Shaping a minibinder against a DUF503 protein

The target is a DUF503 domain-containing protein from an Eisenbacteria bacterium, possibly a single domain of it, and the binder has 83 residues. All structures and outcomes here are computed predictions, and none is measured.

Target sequence: MFVGIVRIELHVPGASSLKDKRSVVRSLKDRIRERCSAAVAEVDHQDLWQRCALGVVVVSGTSHHIDELLQSVRQQVYSTPGAELLDWQEQRA

Starting design: DYEKEKKELKEALKEFEKKIEEKKEYAKKGGANEYIEDIIELMKEVLDKLKKMVKNDDPSQYKAQKKAIKAVMKLFDKIVFKN

Backbone model:
Amino acid sequence: MFVGIVRIELHVPGASSLKDKRSVVRSLKDRIRERCSAAVAEVDHQDLWQRCALGVVVVSGTSHHIDELLQSVRQQVYSTPGAELLDWQEQRA
Amino acid sequence: DYEKEKKELKEALKEFEKKIEEKKEYAKKGGANEYIEDIIELMKEVLDKLKKMVKNDDPSQYKAQKKAIKAVMKLFDKIVFKN
Repeated sequence: MFVGIVRIELHVPGASSLKDKRSVVRSLKDRIRERCSAAVAEVDHQDLWQRCALGVVVVSGTSHHIDELLQSVRQQVYSTPGAELLDWQEQRA
Repeated sequence: DYEKEKKELKEALKEFEKKIEEKKEYAKKGGANEYIEDIIELMKEVLDKLKKMVKNDDPSQYKAQKKAIKAVMKLFDKIVFKN
């Protein structure tokens, strides 16, 4: 059993309210959860209009599958209009 | 002795469950805000994934599964909570 854990720091430069940020972040969380078979939640910056930190966890029987899942998570971030990746802090177990 | 290893694996899962309850109590005592609730939900989703992997009941995996569960608890505090 292998586990990947990532803290993703995001910038949402076009947000002018928490509602604006929430729309962008919710869509990204849903795609990560559904398309990457990942556990995901917002873990910091909930009160900031233009910042979001996501915690993501993936679990698999193979290390190669962990690589694929985390690459898929990264692609969901890159494909999200209005969100910019600031930092990717990854650990494996 | 696989029975001992299986018991230790189940104890590691119970430890994770206890950690979730501790976060819930922390939230009640002064950390009750939106992101604490989201974090608790994340821990529950992780626990469900771990239980699903353990459910296959493969004795050759008991030690590795226990090690991974304990490592997840440690890394979860370091990475997700940012210390």

The starting design lays its second and third helices across the target's strands. Binder Leu42, Val46, Val72, Leu75 and Phe76 cover a largely nonpolar surface that includes target Val3, Ile5, Ala39, Ala41 and Val57. At one end, binder Leu50, Met53, Gln65 and Ile69 gather around target Met1, while to the side binder Glu45 forms a salt bridge with target Arg33. Every mutation below is made in the binder, on the running best.

1. The first round tries p.Leu50Met, replacing a helix 2 leucine that rests on target Met1 and Val59. Put simply, the mutation is predicted to make this binder stick more tightly, and it enters the running best. Met50 keeps only the Met1 contact, while binder Val72 gains target Ile5. An unbranched, flexible side chain may let the helices settle more comfortably.

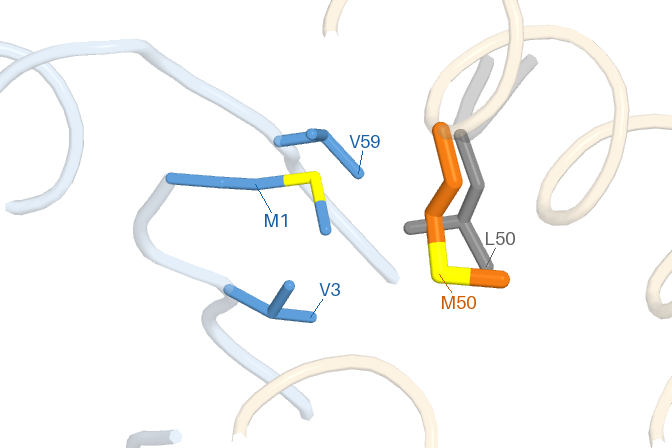
The p.Leu50Met site with target Met1, Val3 and Val59, showing the old side chain in gray, the new one in orange and target residues in blue. The close-ups each come from a single predicted structure, whose polar contacts are dashed; the description keeps to bonds found in a majority of the models.

2. In helix 3, p.Ile69Gln replaces another neighbor of target Met1. The variant is set against the running best, and its predicted binding is far inferior, so isoleucine stays. Gln69 has no lasting hold on the target, and new contacts at binder Asp38 and Lys82 do not compensate. A polar amide probably makes a poor cover for methionine.

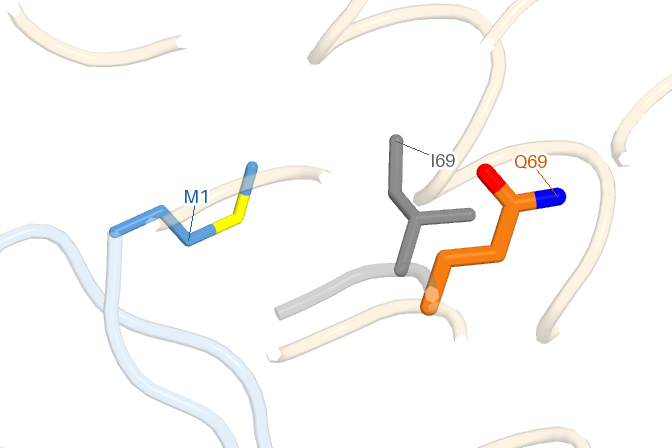
The p.Ile69Gln site with target Met1.

3. The mutation p.Val46Ala shortens a side chain lying on target Val57. Given this change, the model would expect essentially unaltered binding, and the running best stands. Ala46 still reaches Val57, while binder Leu42 and Met50 pick up target Gly55 and Val59. The surfaces seem close enough here for a methyl group to suffice.

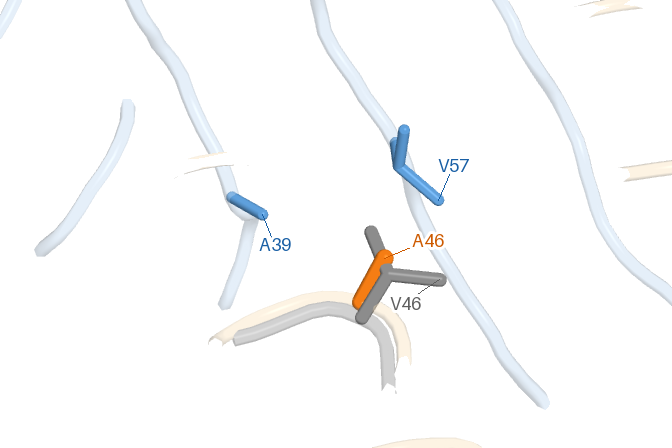
The p.Val46Ala site with target Ala39 and Val57.

4. Next comes p.Glu45Pro/p.Gln65Arg/p.Ala68Gln/p.Val72Leu. Glu45 pairs with target Arg33, Gln65 meets target Met1, Ala68 grazes target Met1 and Ala93, and Val72 covers target Val3 and Ile5. Put simply, the binder is predicted to stick about as before, and the set is not kept. Gln68 hydrogen-bonds to the backbone of target Met1 and Ala93, and Leu72 trades Ile5 for Ala93. However, Pro45 gives up the salt bridge and Arg65 only brushes Met1, so gains and losses may cancel.

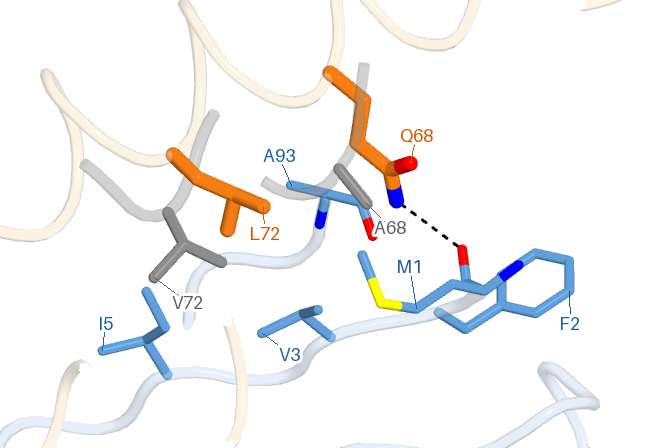
The p.Val72Leu and p.Ala68Gln sites with target Met1, Val3, Ile5 and Ala93.

5. In the binder's tail, p.Lys82Asn removes a positive charge lying against target Arg7. Set against the running best, the variant is indistinguishable in predicted binding, so lysine remains. Asn82 hardly reaches Arg7, suggesting that neither this contact nor the like-charge repulsion matters much.

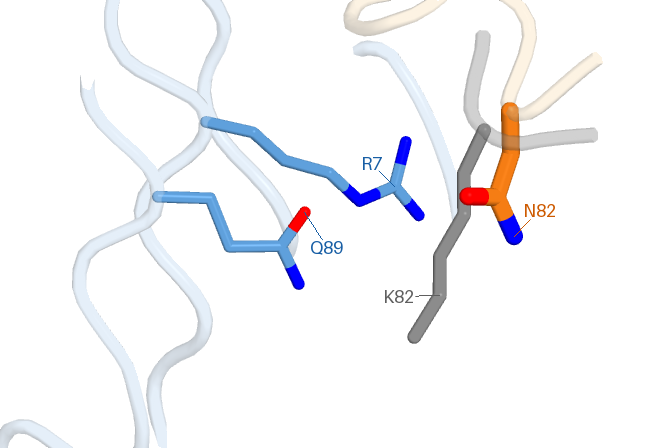
The p.Lys82Asn site with target Arg7 and Gln89.

6. This round combines p.Asp38Gln/p.Val46Tyr/p.Met53Lys/p.Ala71Ile. Asp38 skims target Lys29, Ala41 and Glu42, Val46 sits on target Val57, Met53 lies against target Met1 and Ser60, and Ala71 grazes target Ala93. Given these mutations, the model would expect greatly diminished binding, and they are dropped. No reliable bound arrangement emerges. Tyrosine may crowd the sheet and lysine may spoil a nonpolar patch, but neither is tested alone.

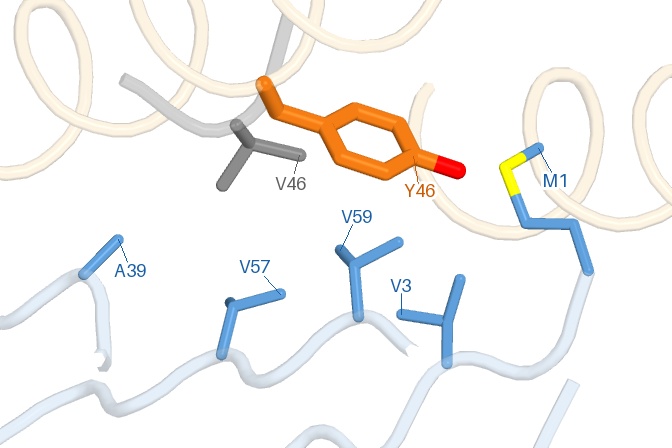
The p.Val46Tyr site, overlaid on the earlier pose, with target Val3, Ala39, Val57 and Val59.

7. At the end of helix 3, p.Ile79Met changes a residue touching target Arg7 and Gln91. Put simply, the binder is expected to hold on much as before, and isoleucine is retained. Met79 spreads across target Ile5, Val6, Gln89 and Gln91 and makes a backbone hydrogen bond with Arg7. Meanwhile binder Glu45 loses its salt bridge and Phe76 leaves target Val57, perhaps offsetting the wider reach.

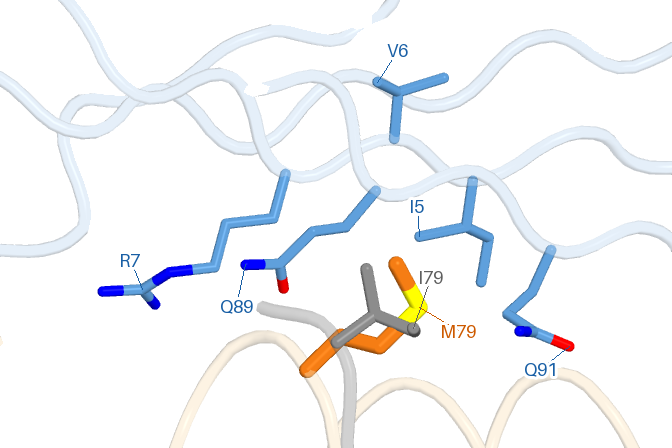
The p.Ile79Met site with target Ile5, Val6, Arg7, Gln89 and Gln91.

8. In p.Glu45Tyr/p.Val46Trp/p.Met50Leu/p.Phe76Ile, the outgoing Glu45 contacts target Arg33 and Ala39, Met50 contacts target Met1, and Val46 and Phe76 share target Val57. Against the running best, predicted binding is far inferior, and the set is discarded. The model cannot place this binder with confidence. A large ring at position 46 is again a suspect, though the set also undoes round 1.

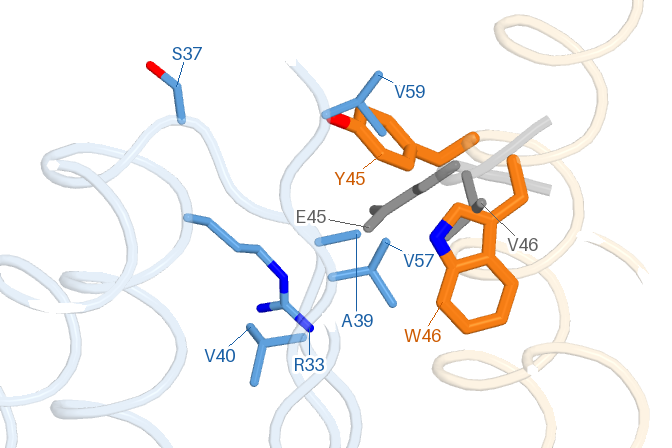
The p.Glu45Tyr and p.Val46Trp sites with target Arg33, Ala39, Val57 and Val59.

9. The mutation p.Val80Ala trims a residue that leans on target Val43 and makes a backbone hydrogen bond to target Arg7. Given this change, the model would expect diminished binding, so valine stays. Ala80 scarcely meets Val43, the hydrogen bond disappears, and binder Phe76 and Ile79 each lose a contact. Valine's bulk probably helps seat this end of the helix.

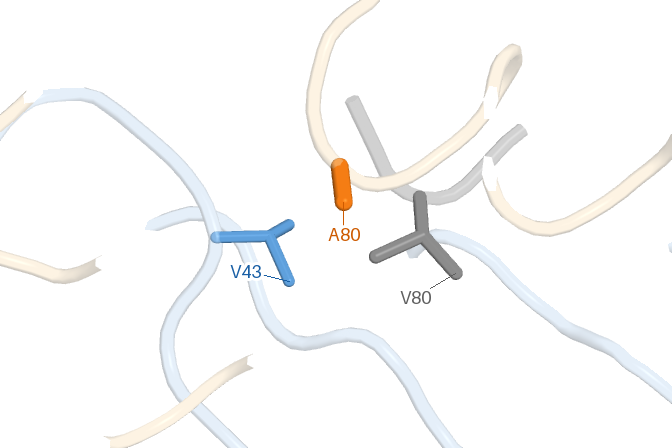
The p.Val80Ala site with target Val43, the old binder overlaid on the new pose.

10. With p.Lys82Arg, the lysine beside target Arg7 becomes a larger residue of the same charge. Put simply, predicted binding stays about the same, and the running best is unchanged. Arg82 makes no persistent target contact, which, together with round 5, suggests that this position contributes little.

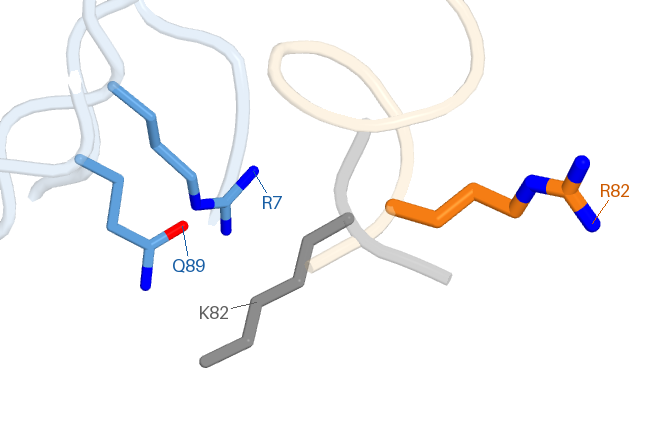
The p.Lys82Arg site with target Arg7 and Gln89.

11. Now comes p.Leu42Glu/p.Val72Glu/p.Phe81Val/p.Lys82Leu. Leu42 covers target Ala39, Val40 and Ala41, Val72 covers target Val3 and Ile5, and the two tail residues lie by target Arg7. Set against the running best, the variant has inferior predicted binding and is rejected. The binder docks differently: its Glu42 pairs with target Lys29 and Arg33, its Glu72 also pairs with Arg33, and neither new tail residue holds on. The acids plausibly avoid the nonpolar sheet, and their salt bridges seem not to repay the lost packing.

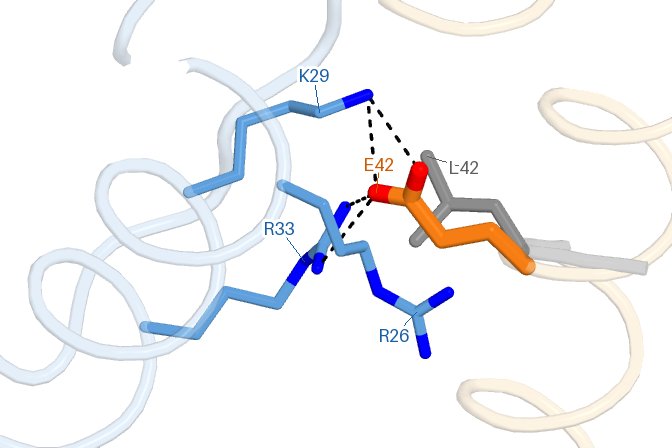
The p.Leu42Glu site with target Arg26, Lys29 and Arg33, the old binder overlaid on the new pose.

12. This round tries p.Tyr35Met/p.Glu45Asp/p.Val46Ala/p.Leu75Arg. Tyr35 touches target Gln46, Glu45 target Arg33 and Ala39, Val46 target Val57, and Leu75 target Ile5 and Gln91. Given these mutations, the model would expect improved binding, and all four enter the running best. Met35 extends to target Glu42 and Val43, and Arg75 keeps Ile5 while hydrogen-bonding to Gln91. Asp45 retains Ala39 without the salt bridge, Ala46 stays on Val57, and binder Asp38 gains a hydrogen bond to the target Glu42 backbone. Long, flexible side chains may suit these partly polar edges, but no single mutation can be credited, and p.Val46Ala alone was neutral.

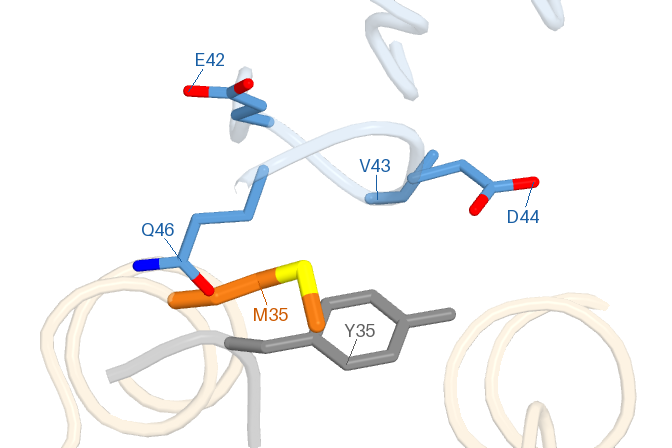
The p.Tyr35Met site with target Glu42, Val43, Asp44 and Gln46.

13. In p.Glu34Met/p.Lys49Arg/p.Ala71Val/p.Val72Ile, Glu34 starts out paired with target Arg22, and Lys49 bonds to the target Ser37 backbone while lying along Ala38, Ala39 and Val59. Ala71 grazes target Ile5, Gln91 and Ala93, and Val72 covers target Val3, Ile5 and Val57. Put simply, the binder is predicted to stick less tightly, and the set is left behind. Met34 moves to target Gln46 and Val71 settles on Ala93, while Arg49 loses Ala39 and Ile72 loses Val57. Binder Asp38 also gives up its backbone bond and a salt bridge to target Lys29, so weaker polar anchoring may contribute.

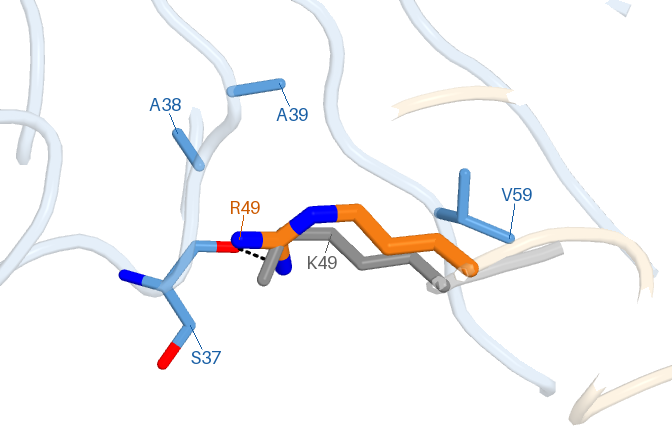
The p.Lys49Arg site with target Ser37, Ala38, Ala39 and Val59.

14. The set p.Asn33Phe/p.Leu42Lys/p.Ala46Asn/p.Met50Ile changes Asn33, which skims target Gln46, and three helix 2 residues covering target Ala39 to Ala41, Val57, Met1 and Val59. Compared with the running best, its predicted binding is far inferior, and it is dropped. No dependable pose is found. Burying a charge and an amide against the nonpolar sheet is a likely cause, though unproven.

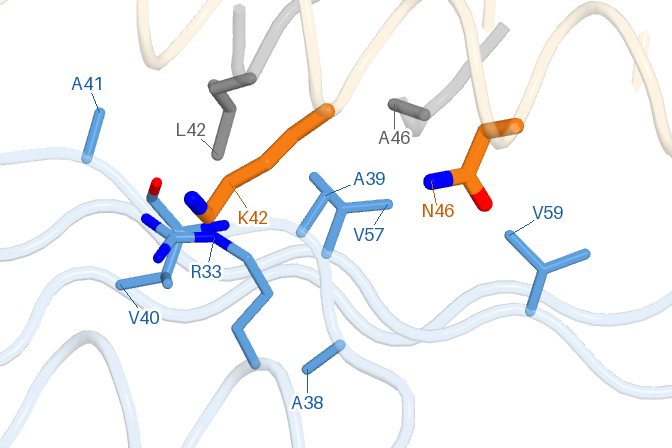
The p.Leu42Lys and p.Ala46Asn sites, overlaid on the earlier pose, with target Arg33, Ala39, Ala41 and Val57.

15. Next is p.Asp38Glu/p.Leu42Tyr/p.Ala68Gly/p.Ile79Leu. Asp38 engages target Lys29, Ala41 and Glu42, Leu42 covers target Ala39 to Ala41, Ala68 meets target Val3, and Ile79 grazes target Val43. Given these mutations, the model would expect greatly diminished binding, and none is kept. The binder shifts, with Glu38 pairing with target Arg33 and Tyr42 reaching target Ser37 and Val57 to Val59. Gly68 leaves Val3, while Leu79 gains target Ile5, Arg7 and Gly55. The larger helix 2 side chains may push the binder out of register.

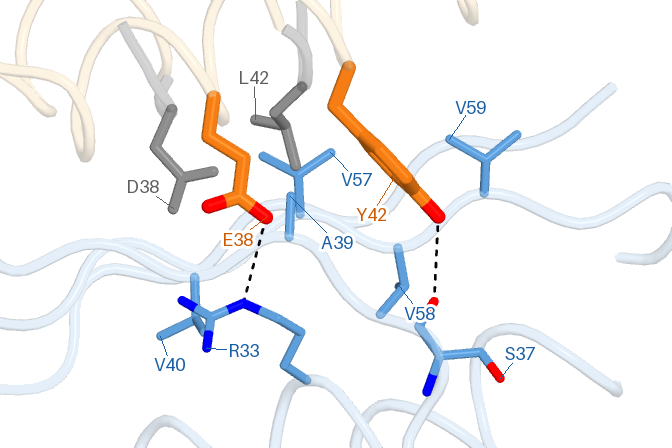
The p.Leu42Tyr and p.Asp38Glu sites with target Arg33, Ser37, Ala39 and Val57, the old binder overlaid on the new pose.

16. The mutation p.Gln65His alters a polar residue beside target Met1. Put simply, the binder is predicted to stick about as it did, so glutamine remains. His65 keeps the contact and adds a hydrogen bond to the Met1 backbone, which may be worth little where water can supply the same bond.

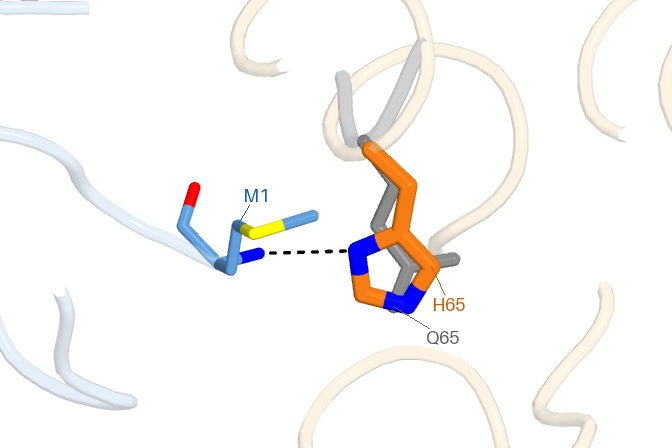
The p.Gln65His site with target Met1.

17. With p.Leu42Phe, an aromatic ring replaces the leucine on target Ala39, Val40 and Ala41. Set against the running best, the variant is inferior in predicted binding, and leucine stays. Phe42 adds target Gly55, Val56 and Val57, but binder Met35 loses target Val43 and binder Arg75 loses its bond to target Gln91. The ring seems to gain contacts at its neighbors' expense.

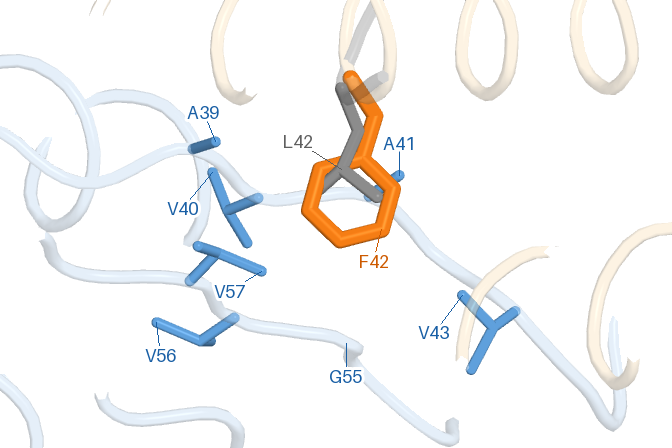
The p.Leu42Phe site with target Ala39 to Ala41 and Gly55 to Val57.

The best design overall comes from round 12 and carries p.Tyr35Met/p.Glu45Asp/p.Val46Ala/p.Leu50Met/p.Leu75Arg. It is predicted to bind far better than the starting design, with a confidently modelled interface.

Final design: DYEKEKKELKEALKEFEKKIEEKKEYAKKGGANEMIEDIIELMKDALDKMKKMVKNDDPSQYKAQKKAIKAVMKRFDKIVFKN

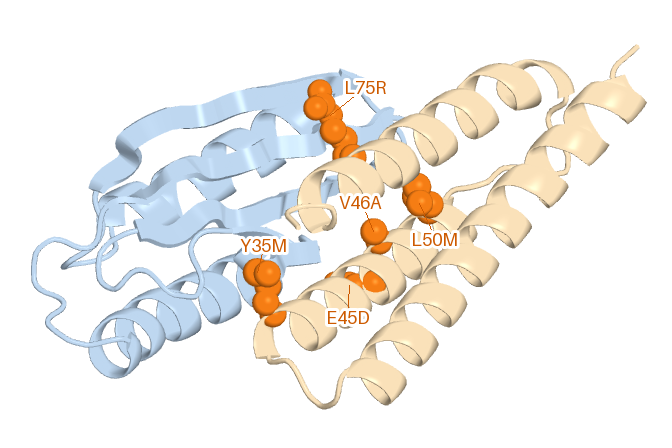
The whole final complex, with the target in pale blue, the binder in pale orange and the side chains that differ from the start as orange spheres.

The predictions favor a closely fitted, nonpolar center: binder Leu42 on target Ala39 to Ala41, alanine or valine at binder position 46 over target Val57, and binder Val72 across target Val3 and Ile5. Around target Met1 they favor a hydrophobic cover of binder Met50, Met53 and Ile69. At binder position 80, valine is preferred to alanine.

Polar groups suit the rim, where binder Glu34 and Asp38 pair with target Arg22 and Lys29, and binder Lys49 bonds to the target Ser37 backbone. Binder Met35 and Arg75 also fit there, though they are supported only as part of a set. The salt bridge to target Arg33 appears dispensable, and binder positions 65, 79 and 82 tolerate the single substitutions tried.

The predictions argue against a polar residue at binder position 69 or an aromatic ring at 42. Less certainly, since these changes come only in combinations, they disfavor charges at 42 and 72 and bulky or polar residues at 46. Extra contacts alone do not promise tighter predicted binding, so check what each new one displaces.